Biochemist: The target is ribonuclease E inhibitor RraB from Flavobacteriaceae: MKLIDKSTILEVFEDIRQKGEWDINRELLYGYFFLDENRQKLKTVGDNLKKNGYTFVDIFKAESEENEKAEMYYLHIEKVEIHSVDSLFERNIEFYKVAEKFGINSYDGFDIGDV

The starting antibody Fv, numbered sequentially along each chain, is: VH: QVQLQQSGAELVKPGASVKLSCKASGYDVTIYKMYWVKQRPGQGLEWIGEIKFSNGETNFNEKFKSKATLTVDKSSSTAYMQLSSLTSEDSAVYYCTRAGFYPYWGQGTLVTVSA VL: DIQMTQSPASLSVSVGETVTITCRASENVYRHLAWYQQKQGKSPQLLVYAVRALLDGVPSRFSGSGSGTQYSLKINSLQSEDFGSYYCQHDFLGPVTFGGGTKLEIK

Structure prediction before any mutation:
């Protein structure tokens, strides 16, 4: 499993900083996505994270142009946070461990939105 | 569940102003910005601007900066958009939509500018 | 500002055909890409968000894909209820922009 590295985080942080419309040093919305074929496993993760202060958005069907053997689903959780490159890197490591702990196919990464 | 309830249709004269409302429920309004979107009959969607409930900060599409004024009433969880100096070009459906990775939409308010 | 270029602007197709609608963003929008369907006289309805997450109730014949600056919505085996207008949207950084729309007409 390939981990999200710091260069990926640096790229999006620099895009945000250079454009100046969102303040990367203030609270922003951080979205996190887990991918698995079993909705119940994803629900268990989502319910667990909800108890730890995350918003459980929902579980959605994931589709692509290429036909896959099994239906895949996204768990979308989110939280308003302040992150540095280092702290978001550590958060991604935490969620790779969550995926492993609950037998989730993958932690699919993060995104950053405005609040 | 998240709901955005918009005010009813408006029939107004050229040169007048109108104030539209969008009442939010089902979430913490201080977390997410409210967007406003315009759609003229038979045409596409245009983003007007955004406002934060927490502090009233706004950003606008340059096209609408002199046309629209956005405000919020945090105690009633209601966002407002005032459109000024109305012309026939302002006849449209206006939507409020909640920001975030998962957008929620109001039902729209029809504004008709007629002499 | 990040521009969304949507194509085609209109398309006439028969029931049962497969349709692909594309949006090109002028810059990377990451997961900030959504697709809407709009029937005449109705508000836009979200079909797909975060590039490929389908909302509950959206038929599995719809799929979203893409990354970076190029994104697609595909409709397999078109049904008569699928005609209408489709819009892509980004909200990575302001101003939020929509694609110009695709009017899907049944031949």
């Amino acid at each position: 499993m390939k981990l999200i590295d710091k260069s990926t985080i640096l790229e999006v942080f620099e895009d945000i900083r250079q454009k100046g419309e969102w303040d990367i040093n203030r609270e922003l919305l951080y979205g996190y996505f887990f991918l698995d074929e079993n909705r119940q496993k994803l629900k268990t993760v989502g319910d667990n994270l909800k108890k730890n202060g995350y918003t459980f958005v929902d579980i959605f069907k994931a589709e692509s142009e290429e036909n896959e053997k099994a239906e895949m689903y996204y768990l979308h959780i989110e939280k308003v946070e302040i992150h540095s490159v280092d702290s978001l890197f550590e958060r991604n490591i935490e969620f790779y461990k969550v995926a492993e702990k609950f037998g989730i196919n993958s932690y699919d990464g993060f995104d950053i939105g405005d609040v | 569940q998240v709901q955005l309830q918009q005010s009813g249709a408006e029939l107004v004269k050229p040169g007048a102003s109108v104030k539209l409302s969008c009442k939010a429920s089902g979430y913490d309004v201080t977390i997410y910005k409210m967007y406003w979107v315009k759609q003229r009959p038979g045409q596409g969607l245009e983003w007007i601007g955004e406002i934060k409930f927490s502090n009233g900060e706004t950003n606008f599409n340059e096209k609408f900066k002199s046309k629209a004024t956005l405000t919020v009433d945090k105690s009633s969880s209601t966002a407002y958009m005032q459109l000024s100096s109305l012309t026939s070009e302002d006849s449209a459906v206006y939507y409020c939509t909640r920001a975030g990775f998962y957008p929620y939409w109001g039902q729209g308010t029809l504004v008709t500018v007629s002499a | 500002d990040i521009q969304m270029t949507q194509s085609p602007a209109s398309l006439s197709v028969s029931v049962g055909e497969t349709v692909t609608i594309t949006c090109r963003a002028s810059e990377n929008v990451y997961r900030h890409l959504a697709w809407y369907q709009q029937k005449q006289g109705k508000s836009p309805q979200l079909l797909v968000y975060a590039v490929r997450a389908l909302l509950d109730g959206v038929p599995s014949r719809f799929s979203g894909s893409g990354s970076g600056t190029q994104y697609s919505l595909k409709i397999n085996s078109l049904q008569s209820e699928d005609f209408g207008s489709y819009y892509c949207q980004h909200d990575f950084l302001g101003p939020v922009t929509f694609g110009g729309g695709t009017k899907l007409e049944i031949k």

Structural biologist: Every structure and binding effect here is computationally predicted, not measured.

Biochemist: Is heavy-chain F101->N positive, negative or null for affinity?

Structural biologist: Null, by prediction, so F101 stays. In CDR-H3, its ring lies against target L29, G31, H76, D111, I112 and G113, while asparagine keeps only D111. Light-chain Y30 gains packing on target E11 and D15, but the contacts don't really explain why losing the ring costs so little.

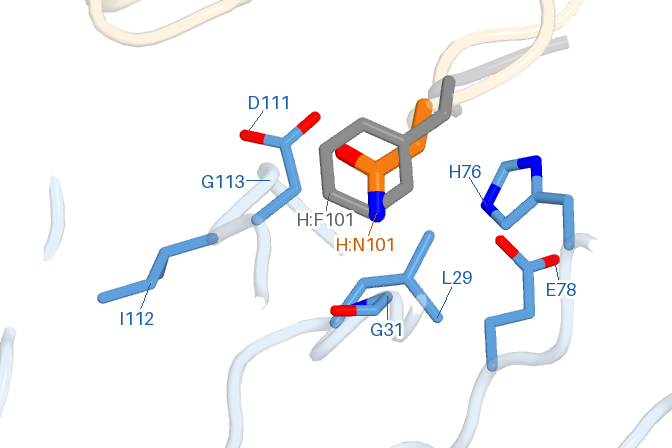
Heavy-chain F101->N, old side chain gray and new orange, with target residues including L29, H76 and D111 in blue. The close-ups each come from a single predicted structure, whose polar contacts are dashed; the discussion ignores those that don't recur across predictions.

Biochemist: What would you expect from light-chain L93->A?

Structural biologist: Expect stronger binding, probably, making this the best design so far. Alanine still touches target K19 and W22 from CDR-L3. Light-chain I2 now reaches that lysine, although light-chain G94 loses its backbone hydrogen bond to target E21. A smaller side chain may let its neighbors settle closer.

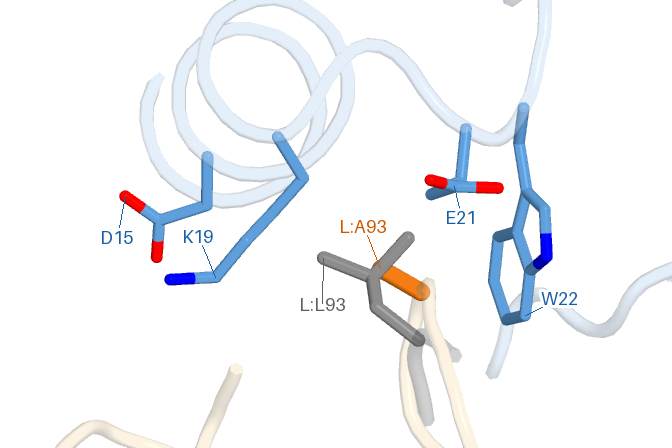
Light-chain L93->A with target D15, K19, E21 and W22.

Biochemist: Is binding preserved with light-chain Y49->R?

Structural biologist: No, predicted binding is reduced, so tyrosine stays. At this framework position, arginine keeps the contact with target F60 and the hydrogen bond to target H76, but stops packing against that histidine. Light-chain R31 also loses its contact with target F33 and its hydrogen bond to the target D108 backbone, suggesting that the long, charged newcomer unsettles its surroundings.

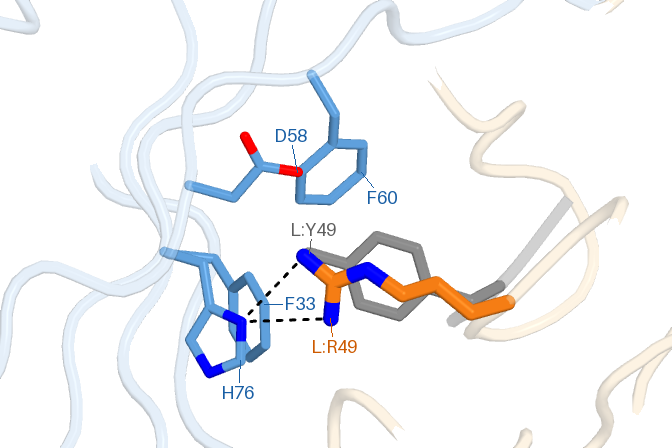
Light-chain Y49->R with target F33, D58, F60 and H76.

Biochemist: Does light-chain Y30->A reduce affinity?

Structural biologist: Yes, predicted affinity falls sharply, and the change is dropped. This CDR-L1 tyrosine rests on V12 and hydrogen-bonds to D15 in a target helix. Alanine is presumably too short for either job, though the variant cannot be placed reliably enough to check.

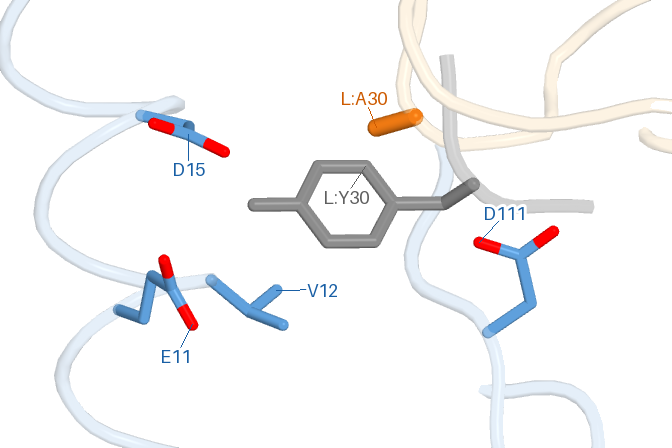
Light-chain Y30->A with target E11, V12, D15 and D111.

Biochemist: Is light-chain R31->Y + D56->Y likely to strengthen binding?

Structural biologist: No, it is predicted to weaken it greatly, so neither is kept. Light-chain R31 packs against target F33 and D111 and forms a salt bridge with target D108, whereas light-chain D56 only grazes target R39. Losing the arginine's charge in that acidic patch is the likelier cause, but the changes come together and yield no trustworthy structure.

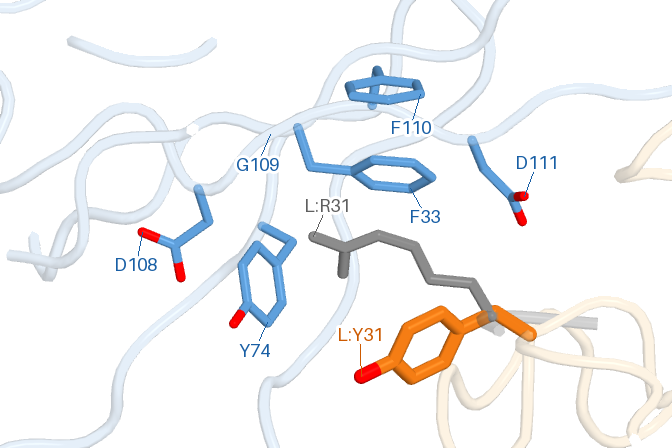
Light-chain R31->Y with target residues including F33, D108 and D111.

Biochemist: How would you rate heavy-chain K33->P + light-chain L54->I?

Structural biologist: Positive, by prediction, and both join the best design so far. Proline in CDR-H1 still packs against target D114 and V115, while the salt bridge to D114 passes to heavy-chain K52. Isoleucine in CDR-L2 keeps the packing and backbone hydrogen bond with target K61 but lets go of target E63. This round cannot divide the credit.

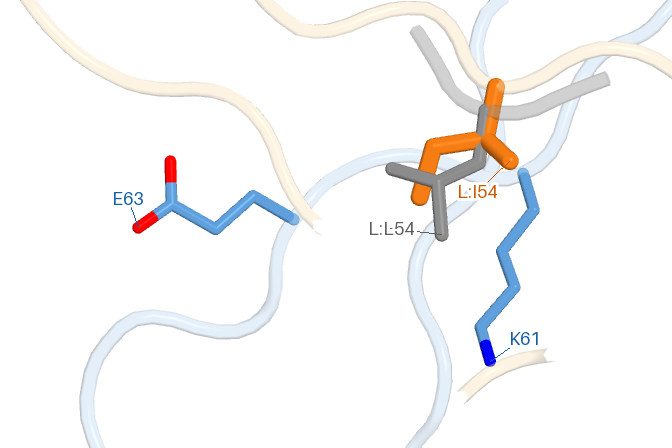
Light-chain L54->I with target K61 and E63.

Biochemist: What would you expect from light-chain G94->A + P95->L?

Structural biologist: Expect weaker binding, likely, so both are discarded. These positions merely brush target E21 before and after, and the contacts don't explain the loss. Glycine and proline often set a turn's shape, so CDR-L3 may need one or both.

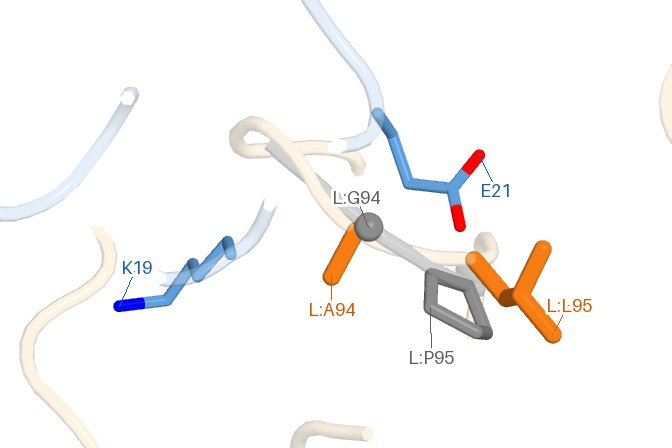
Light-chain G94->A + P95->L with target K19 and E21.

Biochemist: Does binding hold up with heavy-chain F101->D?

Structural biologist: No, it is predicted to be far weaker, and phenylalanine stays. No dependable binding arrangement emerges. Since asparagine is tolerated here, I suspect charge more than the missing ring: aspartate would sit near target D111 and E78, both acidic.

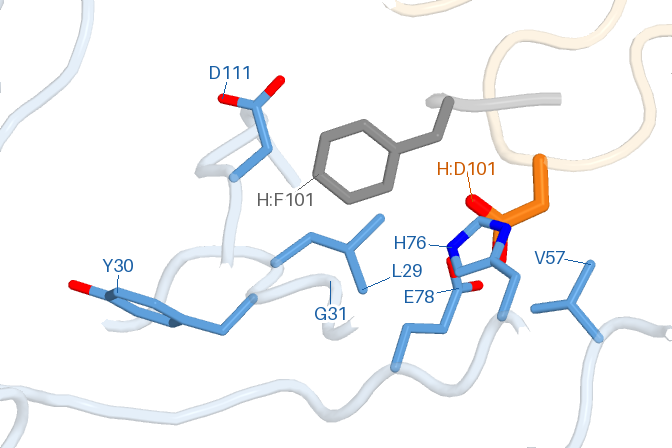
Heavy-chain F101->D laid onto the earlier design's pose, with target residues including L29, H76, E78 and D111.

Biochemist: Does light-chain Y49->I reduce affinity?

Structural biologist: No, modelled affinity seems steady, though the change isn't adopted. Isoleucine keeps target F60 but gives up both packing and hydrogen bonding with target H76. Given the arginine result, an uncharged, hydrophobic side chain seems to matter more here than that bond.

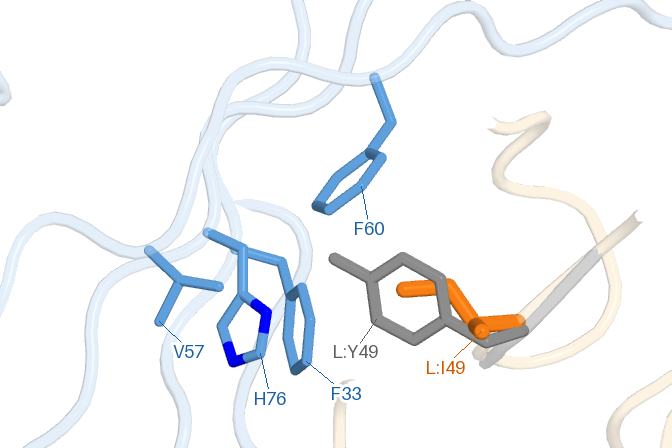
Light-chain Y49->I with target F33, V57, F60 and H76.

Biochemist: Is heavy-chain N59->L likely to strengthen binding?

Structural biologist: No, the prediction is neutral, so asparagine remains. Leucine turns a glancing CDR-H2 contact with target E21 into real packing, but a greasy side chain probably gains little against a charged one.

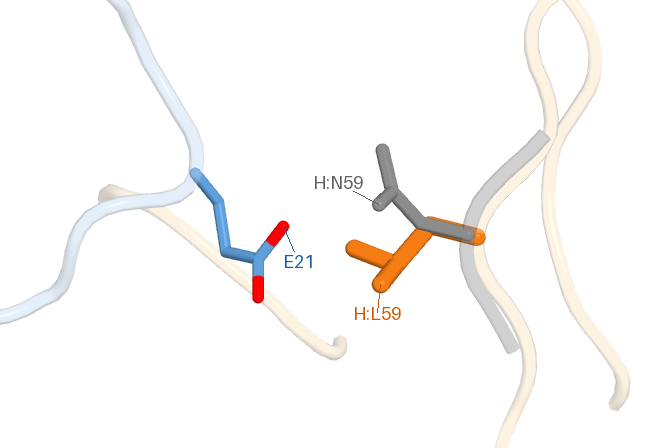
Heavy-chain N59->L with target E21.

Biochemist: How does heavy-chain Y102->L rate for affinity?

Structural biologist: Positive, the prediction says, and it enters the best design so far. Both side chains lean on target F60 from CDR-H3, so the contacts don't account for the gain. Perhaps the smaller, nonpolar leucine fits that ring more comfortably.

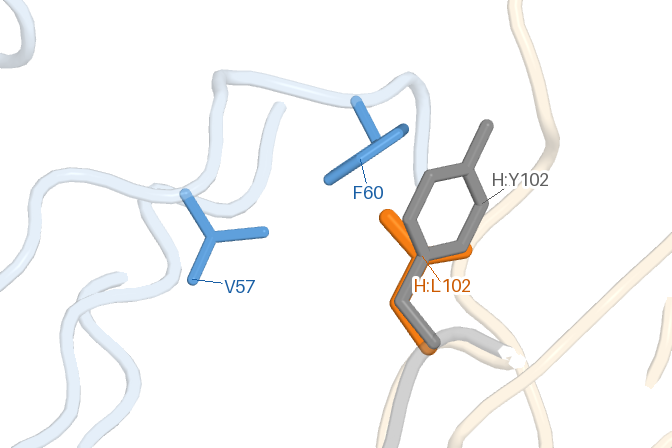
Heavy-chain Y102->L with target V57 and F60.

Biochemist: What should I expect from light-chain F92->L + G94->L?

Structural biologist: Expect much weaker binding, so neither carries forward. The phenylalanine nestles among target V12, D15, I16 and W22, and its replacement leaves all four for target K19. Light-chain L94 finds no lasting partner, and light-chain A93 loses target W22. The missing ring is a plausible cause, but replacing the glycine could also distort the loop.

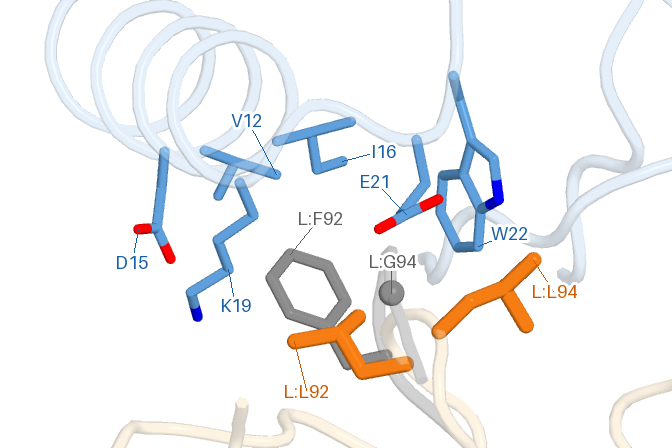
Light-chain F92->L + G94->L with target V12, D15, I16, K19, E21 and W22.

Biochemist: Is binding preserved with heavy-chain V29->I?

Structural biologist: Yes, essentially preserved in the prediction, and valine stays. Neither residue makes consistent contact with the target, so the extra carbon apparently adds nothing.

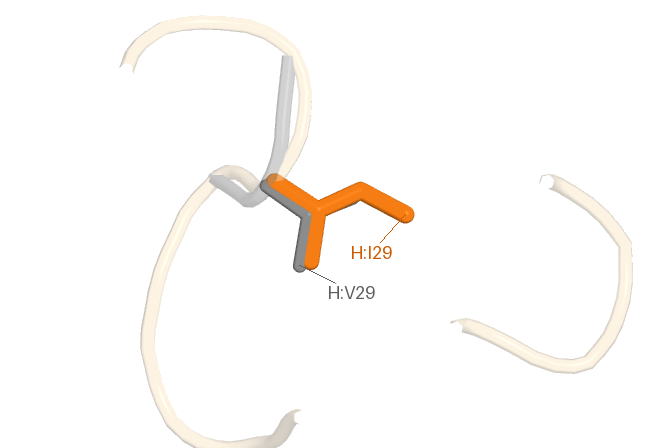
Heavy-chain V29->I, with no target residue near enough to draw.

Biochemist: Does heavy-chain E57->K lower affinity?

Structural biologist: No, computed affinity seems steady, and glutamate is retained. It only skims target R26, and lysine has no stable contact. The position is probably too peripheral for charge reversal to matter.

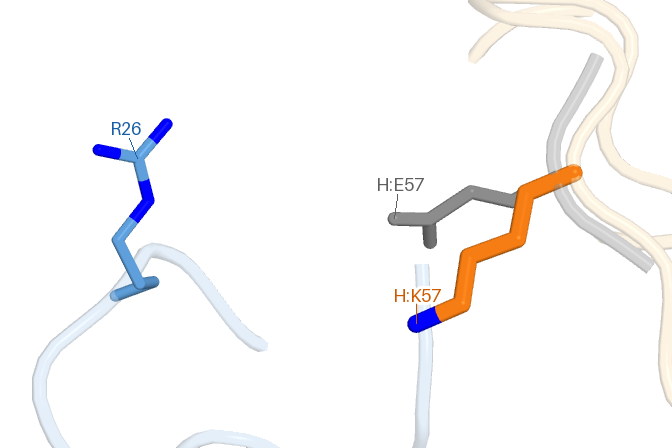
Heavy-chain E57->K with target R26.

Biochemist: Is the reversal, heavy-chain P33->K, likely to strengthen binding?

Structural biologist: No, it is predicted to weaken it, so proline stays. Lysine keeps the packing on target D114 and V115 and regains its salt bridge, but heavy-chain K52 loses its own. The two lysines may compete for target D114. This isolates a benefit from proline, while the contribution of light-chain I54 remains unknown.

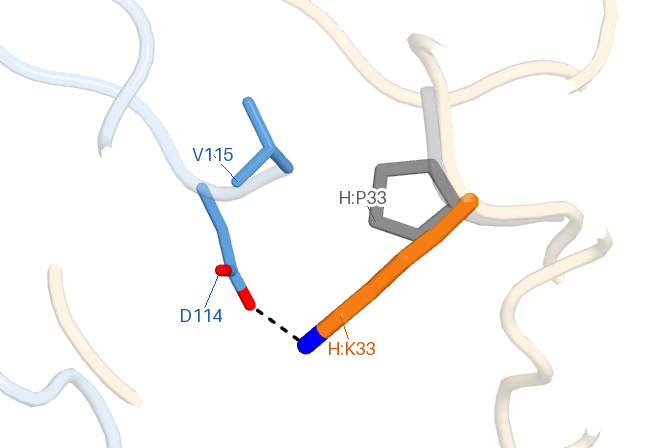
Heavy-chain P33->K with target D114 and V115.

Biochemist: Is light-chain R52->K positive, negative or null?

Structural biologist: Null, as modelled, so arginine remains. Lysine still packs against target Y74 from CDR-L2, and its backbone hydrogen-bonds to that of target E63. The salt bridge to target E65 and the hydrogen bond to target Y74 disappear, so both look dispensable.

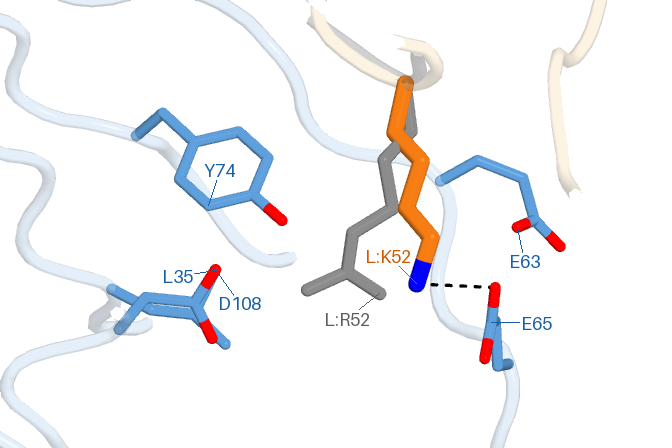
Light-chain R52->K with target residues including E63, E65 and Y74.

Biochemist: Which design is best overall?

Structural biologist: The one with heavy-chain K33->P + Y102->L and light-chain L54->I + L93->A, predicted to bind far better than the start: VH: QVQLQQSGAELVKPGASVKLSCKASGYDVTIYPMYWVKQRPGQGLEWIGEIKFSNGETNFNEKFKSKATLTVDKSSSTAYMQLSSLTSEDSAVYYCTRAGFLPYWGQGTLVTVSA VL: DIQMTQSPASLSVSVGETVTITCRASENVYRHLAWYQQKQGKSPQLLVYAVRAILDGVPSRFSGSGSGTQYSLKINSLQSEDFGSYYCQHDFAGPVTFGGGTKLEIK

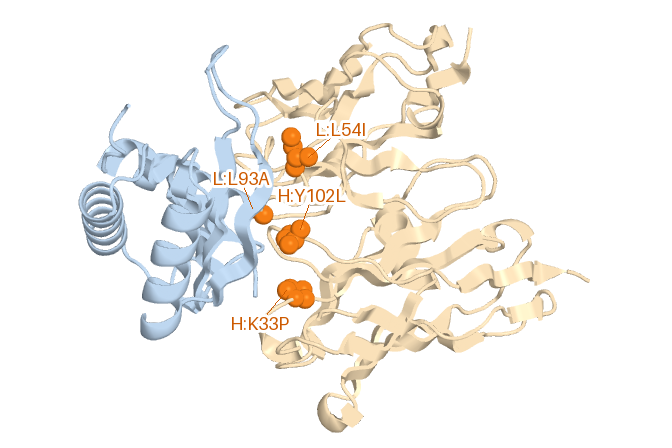
The final complex, target pale blue and binder pale orange, with side chains that differ from the start as orange spheres.

Biochemist: So what does this target want from a binder?

Structural biologist: The predictions favor light-chain Y30 against the target helix carrying V12 and D15. They probably also favor aromatic light-chain F92 beside it and positive light-chain R31 at target D108, though both inferences rest on paired changes. Target F60 suits hydrophobic partners: leucine at heavy-chain 102, and tyrosine or isoleucine at light-chain 49. Small alanine is preferred at light-chain 93, and proline at heavy-chain 33, leaving target D114 to pair with heavy-chain K52. Heavy-chain F101 covers a broad patch, yet neutral asparagine serves about as well.

The predictions argue against aspartate at heavy-chain 101, arginine at light-chain 49, trimming light-chain Y30 to alanine, and replacing light-chain G94 and P95 together.